The target is an HTH dtxR-type domain-containing protein, shown here as a sequence that may be only one domain of it. Proteins of the DtxR family are typically metal-dependent regulators of transcription. The binder is a nanobody, a single antibody domain that reaches its target mainly through three loops, CDR1, CDR2 and CDR3. Residues are numbered sequentially along each chain as shown, not by an antibody scheme.

Target sequence: MADAQKPLTPSAIKYLLTLLELCQKDAGARCMDIAEQLRVTKPSVHSMIENLCAAGLAEKKKYGTVFLTPEGRMQAERYAVCCSLLRGRMQQTLGLNEEDARSAACAVLAQLPDAVPQMMERLSRGY
Starting binder sequence: DVQLVESGGGLVQPGGSLRLSCAASESYVSDYVMAWYRQGPGEQRELVAVIMTSGTLLYADSVKGRFTISRDNAKNMVYLLMSNLRPEDTAVYYCNRGDFAPWGQGTQVTVSS

Co-folded model of the target and the binder:
Amino acid sequence: MADAQKPLTPSAIKYLLTLLELCQKDAGARCMDIAEQLRVTKPSVHSMIENLCAAGLAEKKKYGTVFLTPEGRMQAERYAVCCSLLRGRMQQTLGLNEEDARSAACAVLAQLPDAVPQMMERLSRGY
Amino acid sequence: DVQLVESGGGLVQPGGSLRLSCAASESYVSDYVMAWYRQGPGEQRELVAVIMTSGTLLYADSVKGRFTISRDNAKNMVYLLMSNLRPEDTAVYYCNRGDFAPWGQGTQVTVSS
């Protein structure tokens, strides 16, 4: 499993979620679109994408477009579900706007490496 | 841009059933995580059910055993079959692509005797 045991930073989680949002079936995500959405520099995007590629979560294809690998998509979807739960709770309880609630959710998930599998297990039980 | 339209809501008695539908404006529902959310009076939208790209089905504790999410890729539709409805299920129900698409109008479900 491609480095799934290593905790992802809040920034890496944001990138996975951004890739999930931007990646279409066959189009991929351009680094400039990632940079614009995350409000970061293109060199920062390039550096993080290299890290995600080394972890087996993303790949670069022709013309510099970025795709999620099957493992990367699975991880991104798991984080998306968990972030949606936490974002809603944080907005309800803390009064955070959507952007801040998303950032807080990413920070929590990065600091609690077992939270994602625990939340997913709870959601998957059929009772 | 993807447009999602919810339908199938209505007034139902406790214990009743409804099937909600979510029509997507684009042909790749199967290529994306899809979810149903609901928003009760004075509350924030809460996650109800998820169908992942893999086909994995996930449910909030409050609806497990009573709700079933599904999709029909040929029709580009996502469904929520709601059974054994309770008054606390009263809400506006929304579908979304993993919380990323613009929210639609939703469909009202009212459960009362």
């Amino acid at each position: 499993m491609a480095d799934a045991q290593k905790p992802l930073t809040p920034s890496a989680i944001k990138y996975l979620l951004t890739l999930l949002e931007l990646c279409q079936k066959d189009a991929g995500a351009r680094c400039m679109d990632i940079a614009e959405q995350l409000r970061v520099t293109k060199p920062s995007v390039h550096s993080m994408i290299e890290n995600l590629c080394a972890a087996g979560l993303a790949e670069k294809k022709k013309y510099g477009t970025v795709f999620l690998t099957p493992e990367g998509r699975m991880q991104a979807e798991r984080y998306a579900v968990c972030c949606s739960l936490l974002r809603g709770r944080m907005q309800q309880t803390l009064g955070l706007n959507e952007e801040d609630a998303r950032s807080a959710a990413c920070a929590v998930l990065a600091q609690l490496p077992d939270a994602v599998p625990q939340m997913m297990e709870r959601l998957s039980r059929g009772y | 841009d993807v447009q999602l339209v919810e339908s199938g809501g209505g007034l139902v008695q406790p214990g009743g059933s409804l099937r909600l539908s979510c029509a997507a404006s684009e042909s790749y529902v199967s290529d994306y995580v899809m979810a149903w959310y609901r928003q009760g009076p004075g509350e924030q939208r809460e996650l109800v059910a998820v169908i992942m790209t893999s086909g994995t089905l996930l449910y909030a504790d409050s609806v497990k055993g009573r709700f079933t999410i599904s999709r029909d890729n040929a029709k580009n539709m996502v469904y929520l079959l709601m059974s054994n409805l309770r008054p606390e299920d009263t809400a506006v129900y929304y579908c979304n692509r993993g919380d990323f698409a613009p929210w639609g109008q939703g469909t009202q479900v009212t459960v009362s005797s």

The site on the target is mostly helical. Leu20, Ala80, Val81, Leu85, Met120 and Leu123 offer greasy surface, while Glu21, Arg73, Glu77, Arg87, Glu98, Arg102 and Arg122 surround it with charge. A loop at Gln24 and Lys25 and another at Ser124 and Arg125 add polar edges. Structures and outcomes alike are computed by a model; none of them has been measured.

Problem 1. In the starting design, Asp99 of CDR3 forms a salt bridge with the target's Arg87, though it also lies near the acidic Glu98. What follows from Asp99Tyr?

Solution. The substitution is predicted to be severely damaging, so the starting design remains the best design so far. The model finds no placement it trusts for the variant, leaving no new contacts to read. A likely reason is charge: tyrosine cannot replace aspartate's salt bridge to Arg87.

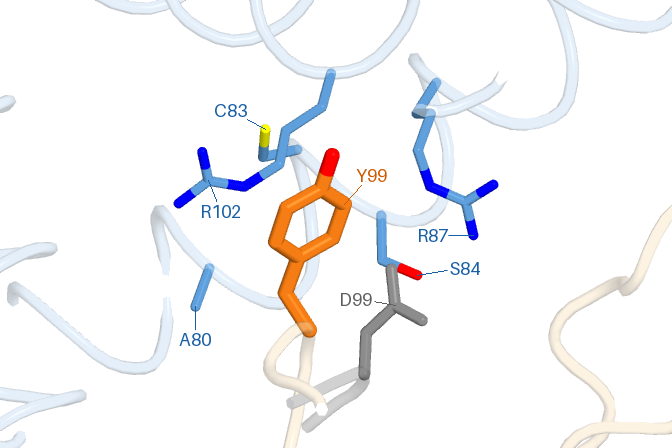
Close-up of Asp99Tyr, with the old side chain in gray, the new one in orange and the target's Ala80, Ser84, Arg87 and Arg102 in blue. The close-ups each come from a single predicted structure, whose polar contacts are dashed; the description keeps to bonds found in a majority of the models.

Problem 2. This round changes the starting design by Tyr32Asp + Val50Leu + Tyr59Asn. Tyr32, in CDR1, rests against the target's Leu20 and hydrogen-bonds to its backbone. In CDR2, Val50 touches Val81, and Tyr59 pairs backbone to backbone with Leu123. How does the trio fare?

Solution. Together the three are predicted to be severely damaging, and the starting design stays in place. No reliable arrangement emerges from the model. Asp32 may contribute by setting a charge against greasy Leu20, but the round cannot divide the blame among the three.

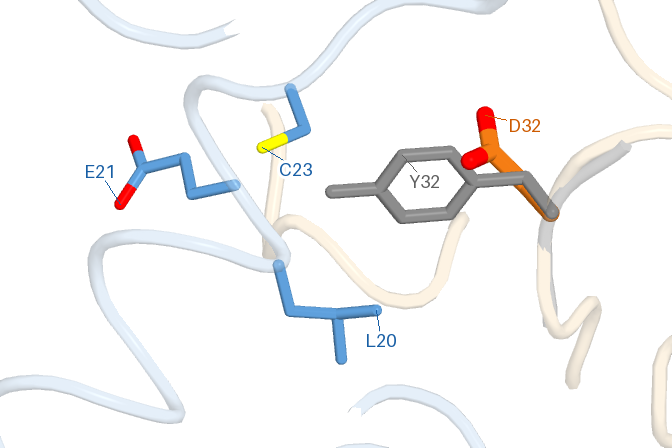
Close-up of Tyr32Asp, laid onto the earlier design's pose, with the target's Leu20, Glu21 and Cys23.

Problem 3. Leu58 of CDR2 sits among Val81, Met120, Leu123 and Ser124 of the target. What does Leu58Arg do to the starting design?

Solution. A severely damaging effect is predicted, and the substitution is not kept. Again the model cannot settle on a placement. Arginine probably suits this spot poorly because it brings a positive charge to a largely hydrophobic patch.

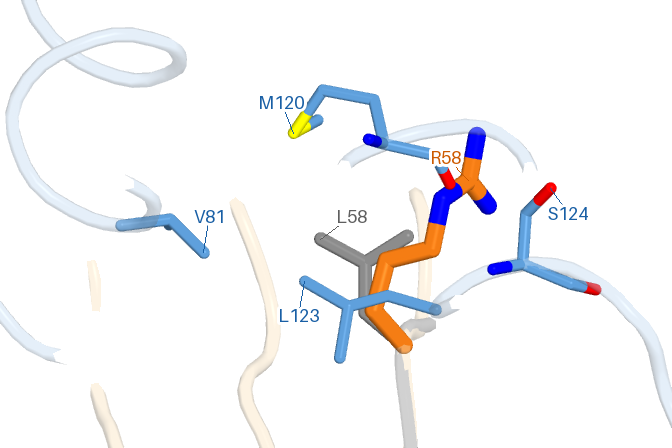
Close-up of Leu58Arg, laid onto the earlier design's pose, with the target's Val81, Met120, Leu123 and Ser124.

Problem 4. Still from the starting design, consider Met52Phe + Ser54Asp + Gly98Leu. Met52, in CDR2, touches the target's Glu77, Arg78 and Met120. Ser54, also in CDR2, and Gly98, in CDR3, have no steady contact. Does the combination help?

Solution. It is predicted to be strongly advantageous, and all three substitutions carry forward as the best design so far. Phe52 keeps the old contacts and adds Met74 and Val81; Asp54 meets Met74; Leu98 reaches Ala80 and Val81. The added hydrophobic contact from Phe52 and Leu98 is a plausible cause, though the three are not tested apart.

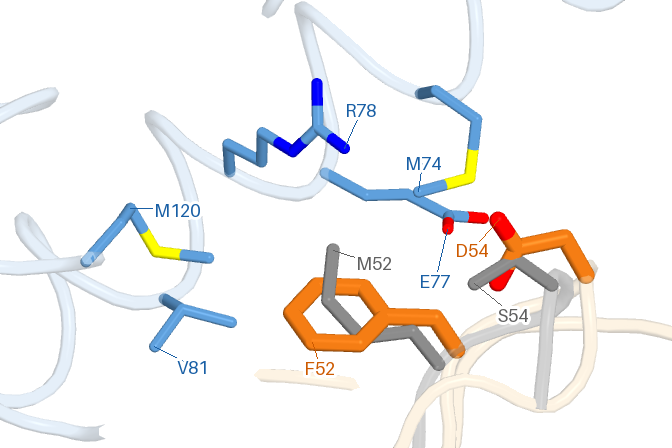
Close-up of Met52Phe + Ser54Asp, with the target's Met74, Glu77, Arg78, Val81 and Met120.

Problem 5. Val33 of CDR1 lies against the target's Glu77. What does Val33Glu do to the best design so far?

Solution. This substitution is predicted to be severely damaging and is dropped. The model offers no dependable placement. Like charges are the likely trouble, since the new glutamate would face Glu77.

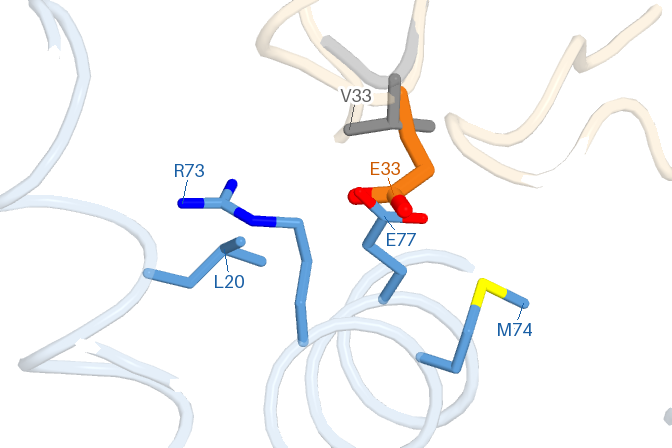
Close-up of Val33Glu, laid onto the earlier design's pose, with the target's Leu20, Arg73, Met74 and Glu77.

Problem 6. The best design so far receives Leu58Asn + Leu98Gly + Asp99Gly. Leu58 touches Met120, Leu123 and Ser124; Leu98 covers Ala80 and Val81; Asp99 hydrogen-bonds to Ser84 and forms its salt bridge with Arg87. What happens when all three side chains are replaced?

Solution. The prediction is again severely damaging, and the best design so far is unchanged. Confidence in the placement is lost. The set removes two hydrophobic side chains and one charged one, which probably leaves too little to hold the loops, but no single loss can be singled out.

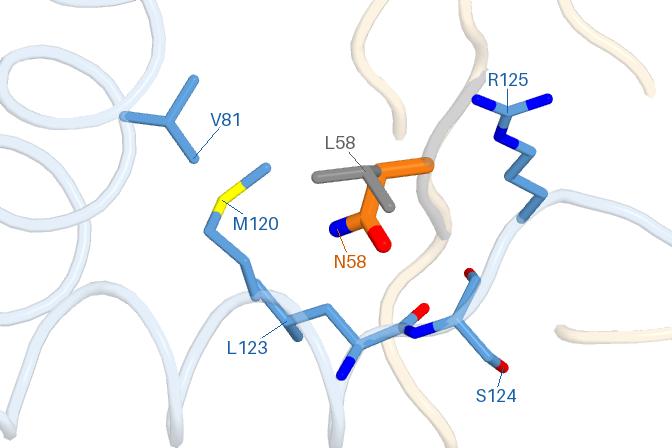
Close-up of Leu58Asn, laid onto the earlier design's pose, with the target's Val81, Met120, Leu123, Ser124 and Arg125.

Problem 7. Phe100, in CDR3, touches the target's Leu20, Glu21 and Arg102. Can a flexible hydrophobic side chain stand in for it, as in Phe100Met?

Solution. Phe100Met is predicted to be plainly damaging, and Phe100 stays. Met100 still meets Leu20 and Glu21 but not Arg102, and at a distance Phe52 loses Met74 while Thr53 loses its contacts with Arg73 and its backbone hydrogen bond to Glu77. The missing aromatic ring may be part of the cause.

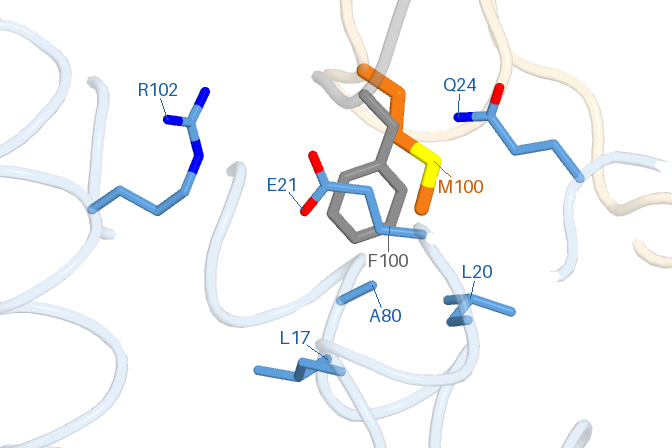
Close-up of Phe100Met, with the target's Leu17, Leu20, Glu21, Gln24, Ala80 and Arg102.

Problem 8. Now take Leu58Arg + Leu98Val + Phe100Tyr on the best design so far. Leu58 lies by Met120, Leu123 and Ser124, Leu98 by Ala80 and Val81, and Phe100 by Leu20, Glu21 and Arg102. Does this set hold?

Solution. Plainly damaging, the model predicts, so none of the three is adopted. The binder shifts. Arg58 hydrogen-bonds to the backbone of Met120 but comes near Arg78 and Arg125; Val98 keeps its neighbors, while Tyr100 has only slight contact with Glu21 and Arg87. Repulsion between arginines may contribute, though the effects are not separable.

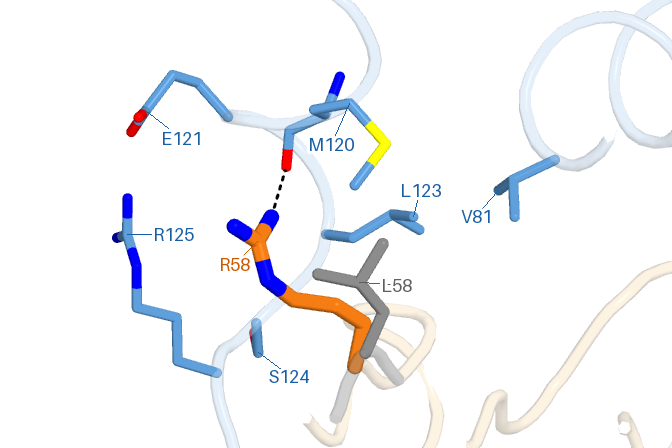
Close-up of Leu58Arg, with the target's Val81, Met120, Glu121, Leu123, Ser124 and Arg125.

Problem 9. The substitutions here are Tyr32Leu + Asp54Tyr + Leu57Gln, made on the best design so far. Tyr32 hydrogen-bonds to the backbone of Leu20 and touches Gln24, Asp54 touches Met74, and Leu57, in CDR2, has no steady contact. What is the net effect?

Solution. The trio is predicted to be tolerated, with no real change, and the best design so far is retained. Leu32 is left with a faint touch on Arg73, Tyr54 still meets Met74, and Gln57 finds no steady partner. The binder shifts, and Asp31 gains a salt bridge with Lys25, which may offset contacts lost elsewhere.

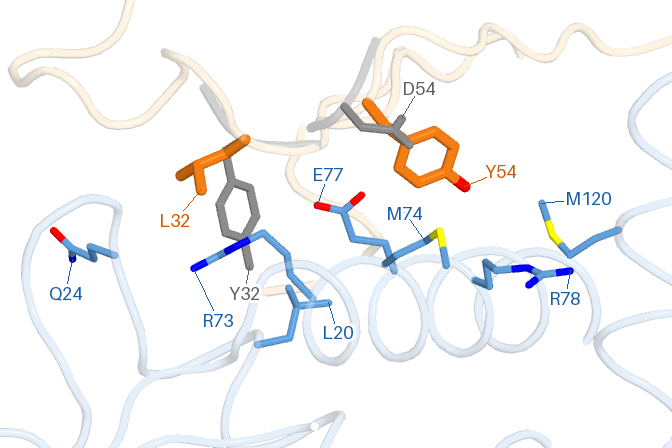
Close-up of Tyr32Leu + Asp54Tyr, with the target's Leu20, Gln24, Arg73, Met74, Glu77, Arg78 and Met120.

Problem 10. Three CDR3 positions change at once in Arg97Gln + Asp99Glu + Phe100His. In the best design so far, Arg97 hydrogen-bonds to the backbone of Gln24, Asp99 bonds with Ser84 and Arg87, and Phe100 touches Leu20, Glu21 and Arg102. Is the loop's role preserved?

Solution. Largely, it seems: the set is predicted to be tolerated, though it brings no gain and is not carried forward. Gln97 still touches Gln24, and His100 keeps only Glu21. Glu99 holds Ser84 and Arg87 and adds a salt bridge with Arg102. Keeping the negative charge at position 99 probably helps.

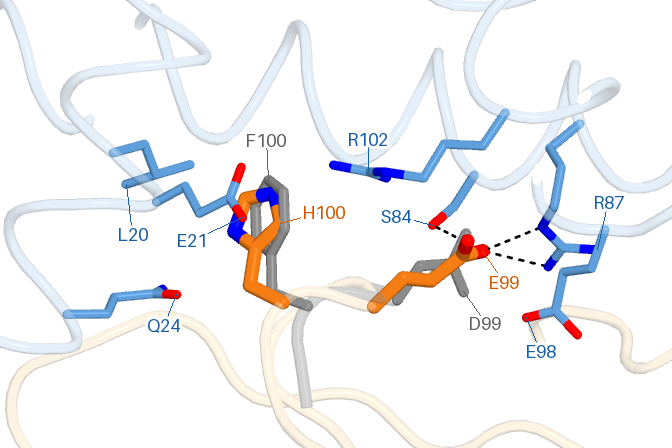
Close-up of Asp99Glu + Phe100His, with the target's Leu20, Glu21, Gln24, Ser84, Arg87, Glu98 and Arg102.

Problem 11. Consider Thr53Glu + Leu58Val + Asp99Asn on the best design so far. Thr53, in CDR2, touches Arg73 and hydrogen-bonds to Glu77; Leu58 contacts Met120, Leu123 and Ser124; Asp99 pairs with Arg87. How well do these replacements serve?

Solution. They are predicted to be severely damaging as a set, and the best design so far stands. The binder shifts. Glu53 gains a salt bridge with Arg73 but sits near Glu77, Val58 retains only Leu123, and Asn99 turns to Leu17, Leu20 and Ala80. Losing the charge that pairs with Arg87 is a likely factor, not an isolated one.

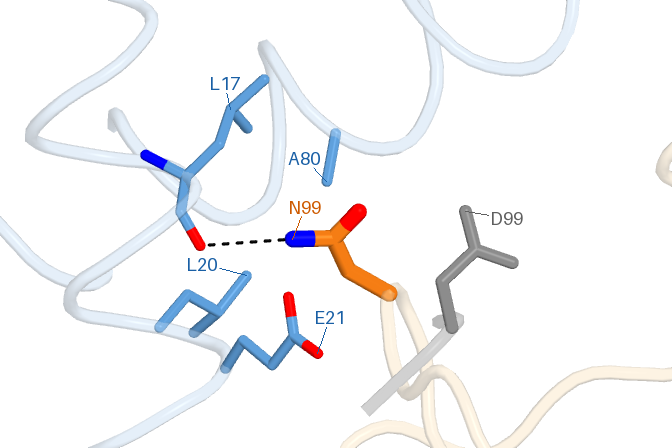
Close-up of Asp99Asn, with the old binder laid onto the new pose and the target's Leu17, Leu20, Glu21 and Ala80.

Problem 12. Leu58 is tested alone again, this time as Leu58Trp on the best design so far. The leucine touches Met120, Leu123 and Ser124. Is there room for a large aromatic side chain?

Solution. Leu58Trp is predicted to be tolerated, leaving the design about as good as before, so leucine is kept. Trp58 trades Met120 and Leu123 for Leu85 while holding Ser124. Its hydrophobic character probably lets it find a substitute for what it gives up.

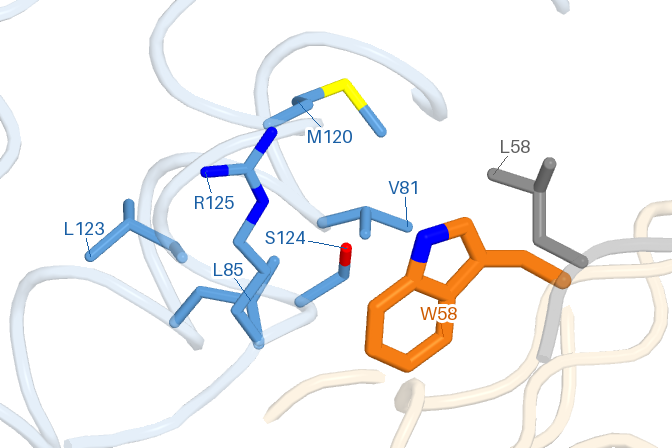
Close-up of Leu58Trp, with the target's Val81, Leu85, Met120, Leu123, Ser124 and Arg125.

Problem 13. The next set is Tyr32Glu + Val50Asp + Leu98Tyr, again on the best design so far. Tyr32 touches Leu20 and Gln24 and hydrogen-bonds to Leu20's backbone, Val50 touches Val81, and Leu98 covers Ala80 and Val81. Can a new charge pair pay for the changes?

Solution. Apparently not: the combination is predicted to be severely damaging and is set aside. Glu32 does form a salt bridge with Arg73, but Asp50 hardly meets Val81, and Tyr98 moves to Leu20 and Glu77. A charge beside hydrophobic Val81 is one probable cost, though the three remain entangled.

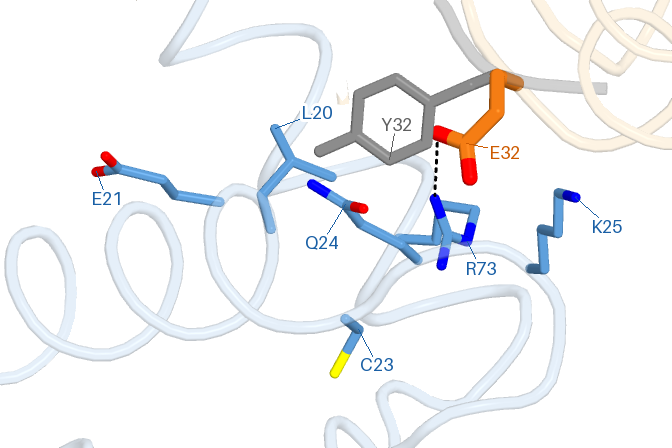
Close-up of Tyr32Glu, with the target's Leu20, Glu21, Cys23, Gln24, Lys25 and Arg73.

Problem 14. Leu57 of CDR2 has no steady contact in the best design so far. What does the smaller, more polar side chain of Leu57Thr do?

Solution. It is predicted to be plainly advantageous, and Thr57 joins the best design so far. The new residue only grazes Ser124 and Arg125. Asp31 gains a salt bridge with Lys25, yet Phe52 loses contacts with Met74, Glu77 and Val81. Threonine may suit these polar surroundings better than leucine, but the contacts do not fully explain the gain.

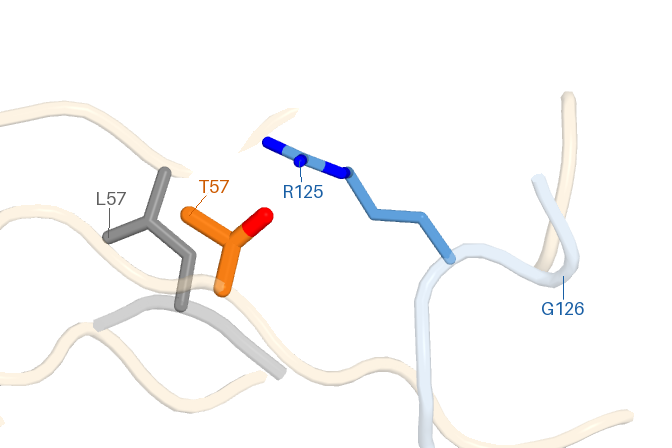
Close-up of Leu57Thr, with the target's Arg125 and Gly126.

Problem 15. In the best design so far, now with Thr57, Leu98 touches Glu77 and Ala80. What does Leu98Tyr do when made alone?

Solution. Alone, it is predicted to be severely damaging, and Leu98 remains. The model has no firm placement to show. Tyrosine is bulkier and more polar than leucine, and probably fits poorly beside Ala80.

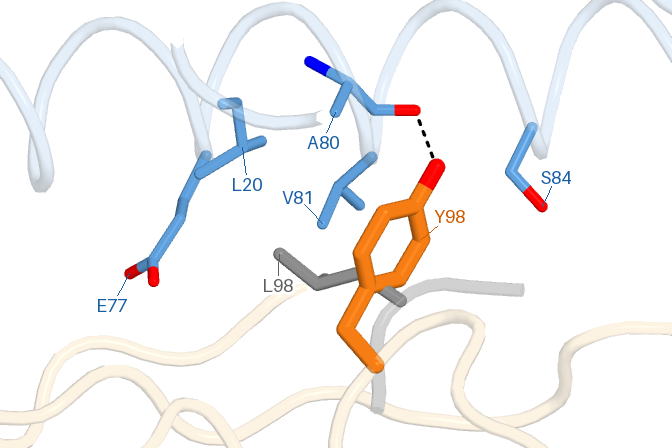
Close-up of Leu98Tyr, with the target's Leu20, Glu77, Ala80, Val81 and Ser84.

Problem 16. Three CDR2 positions change in Val50Leu + Phe52His + Thr57Ser, made on the best design so far. Val50 touches Val81, Phe52 lightly meets Glu77, Val81 and Met120, and Thr57 grazes Ser124 and Arg125. Are these replacements close enough in kind?

Solution. The set is predicted to be severely damaging, and the best design so far keeps its residues. Leu50 still meets Val81, but His52 retains only a slight touch there and Ser57 has no steady contact. The binder shifts, and Asp31 loses its salt bridge with Lys25. Histidine's greater polarity may weaken the hydrophobic contact, though the round does not isolate it.

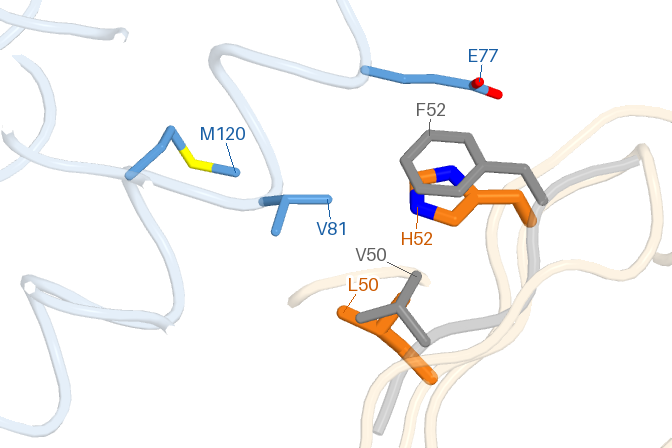
Close-up of Phe52His + Val50Leu, with the target's Glu77, Val81 and Met120.

The overall best is therefore the starting design with Met52Phe + Ser54Asp + Gly98Leu + Leu57Thr, predicted to be a far stronger binder than the start.

Final binder sequence: DVQLVESGGGLVQPGGSLRLSCAASESYVSDYVMAWYRQGPGEQRELVAVIFTDGTTLYADSVKGRFTISRDNAKNMVYLLMSNLRPEDTAVYYCNRLDFAPWGQGTQVTVSS

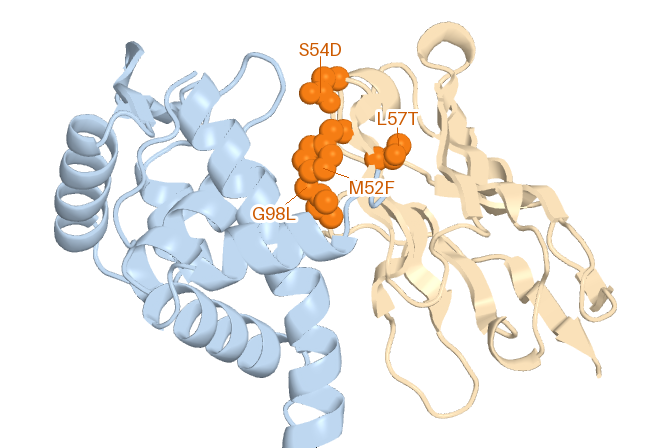
The whole final complex, with the target in pale blue, the binder in pale orange and the side chains that differ from the start as orange spheres.

What does this target want from a binder? The predictions favor a hydrophobic center with matched charges around it. At position 58, facing Met120 and Leu123, leucine serves best and tryptophan is tolerated; arginine alone is damaging, and asparagine and valine appear only in damaging sets. Position 98 favors leucine near Ala80, and tyrosine is to be avoided. Phenylalanine at 52 comes with the large gain, but shares it with two other substitutions. Valine at 50 is the safer choice against Val81, since leucine and aspartate there occur only in failing combinations.

Position 99 calls for a negative charge to meet Arg87: aspartate works, glutamate is tolerated in company, and tyrosine is damaging alone. Position 33 should stay free of acid, because Glu77 lies opposite. Phenylalanine at 100 is preferred to methionine, while histidine passes within a tolerated set. At 32, tyrosine can give way to leucine in one tolerated set, but both sets with an acid there are damaging. Threonine at 57 is favored over leucine, for reasons the contacts leave partly open. Asp31 with Lys25, Arg45 with Glu98, and the backbone pairing of Tyr59 with Leu123 complete the predicted interface, and are sensible features to preserve.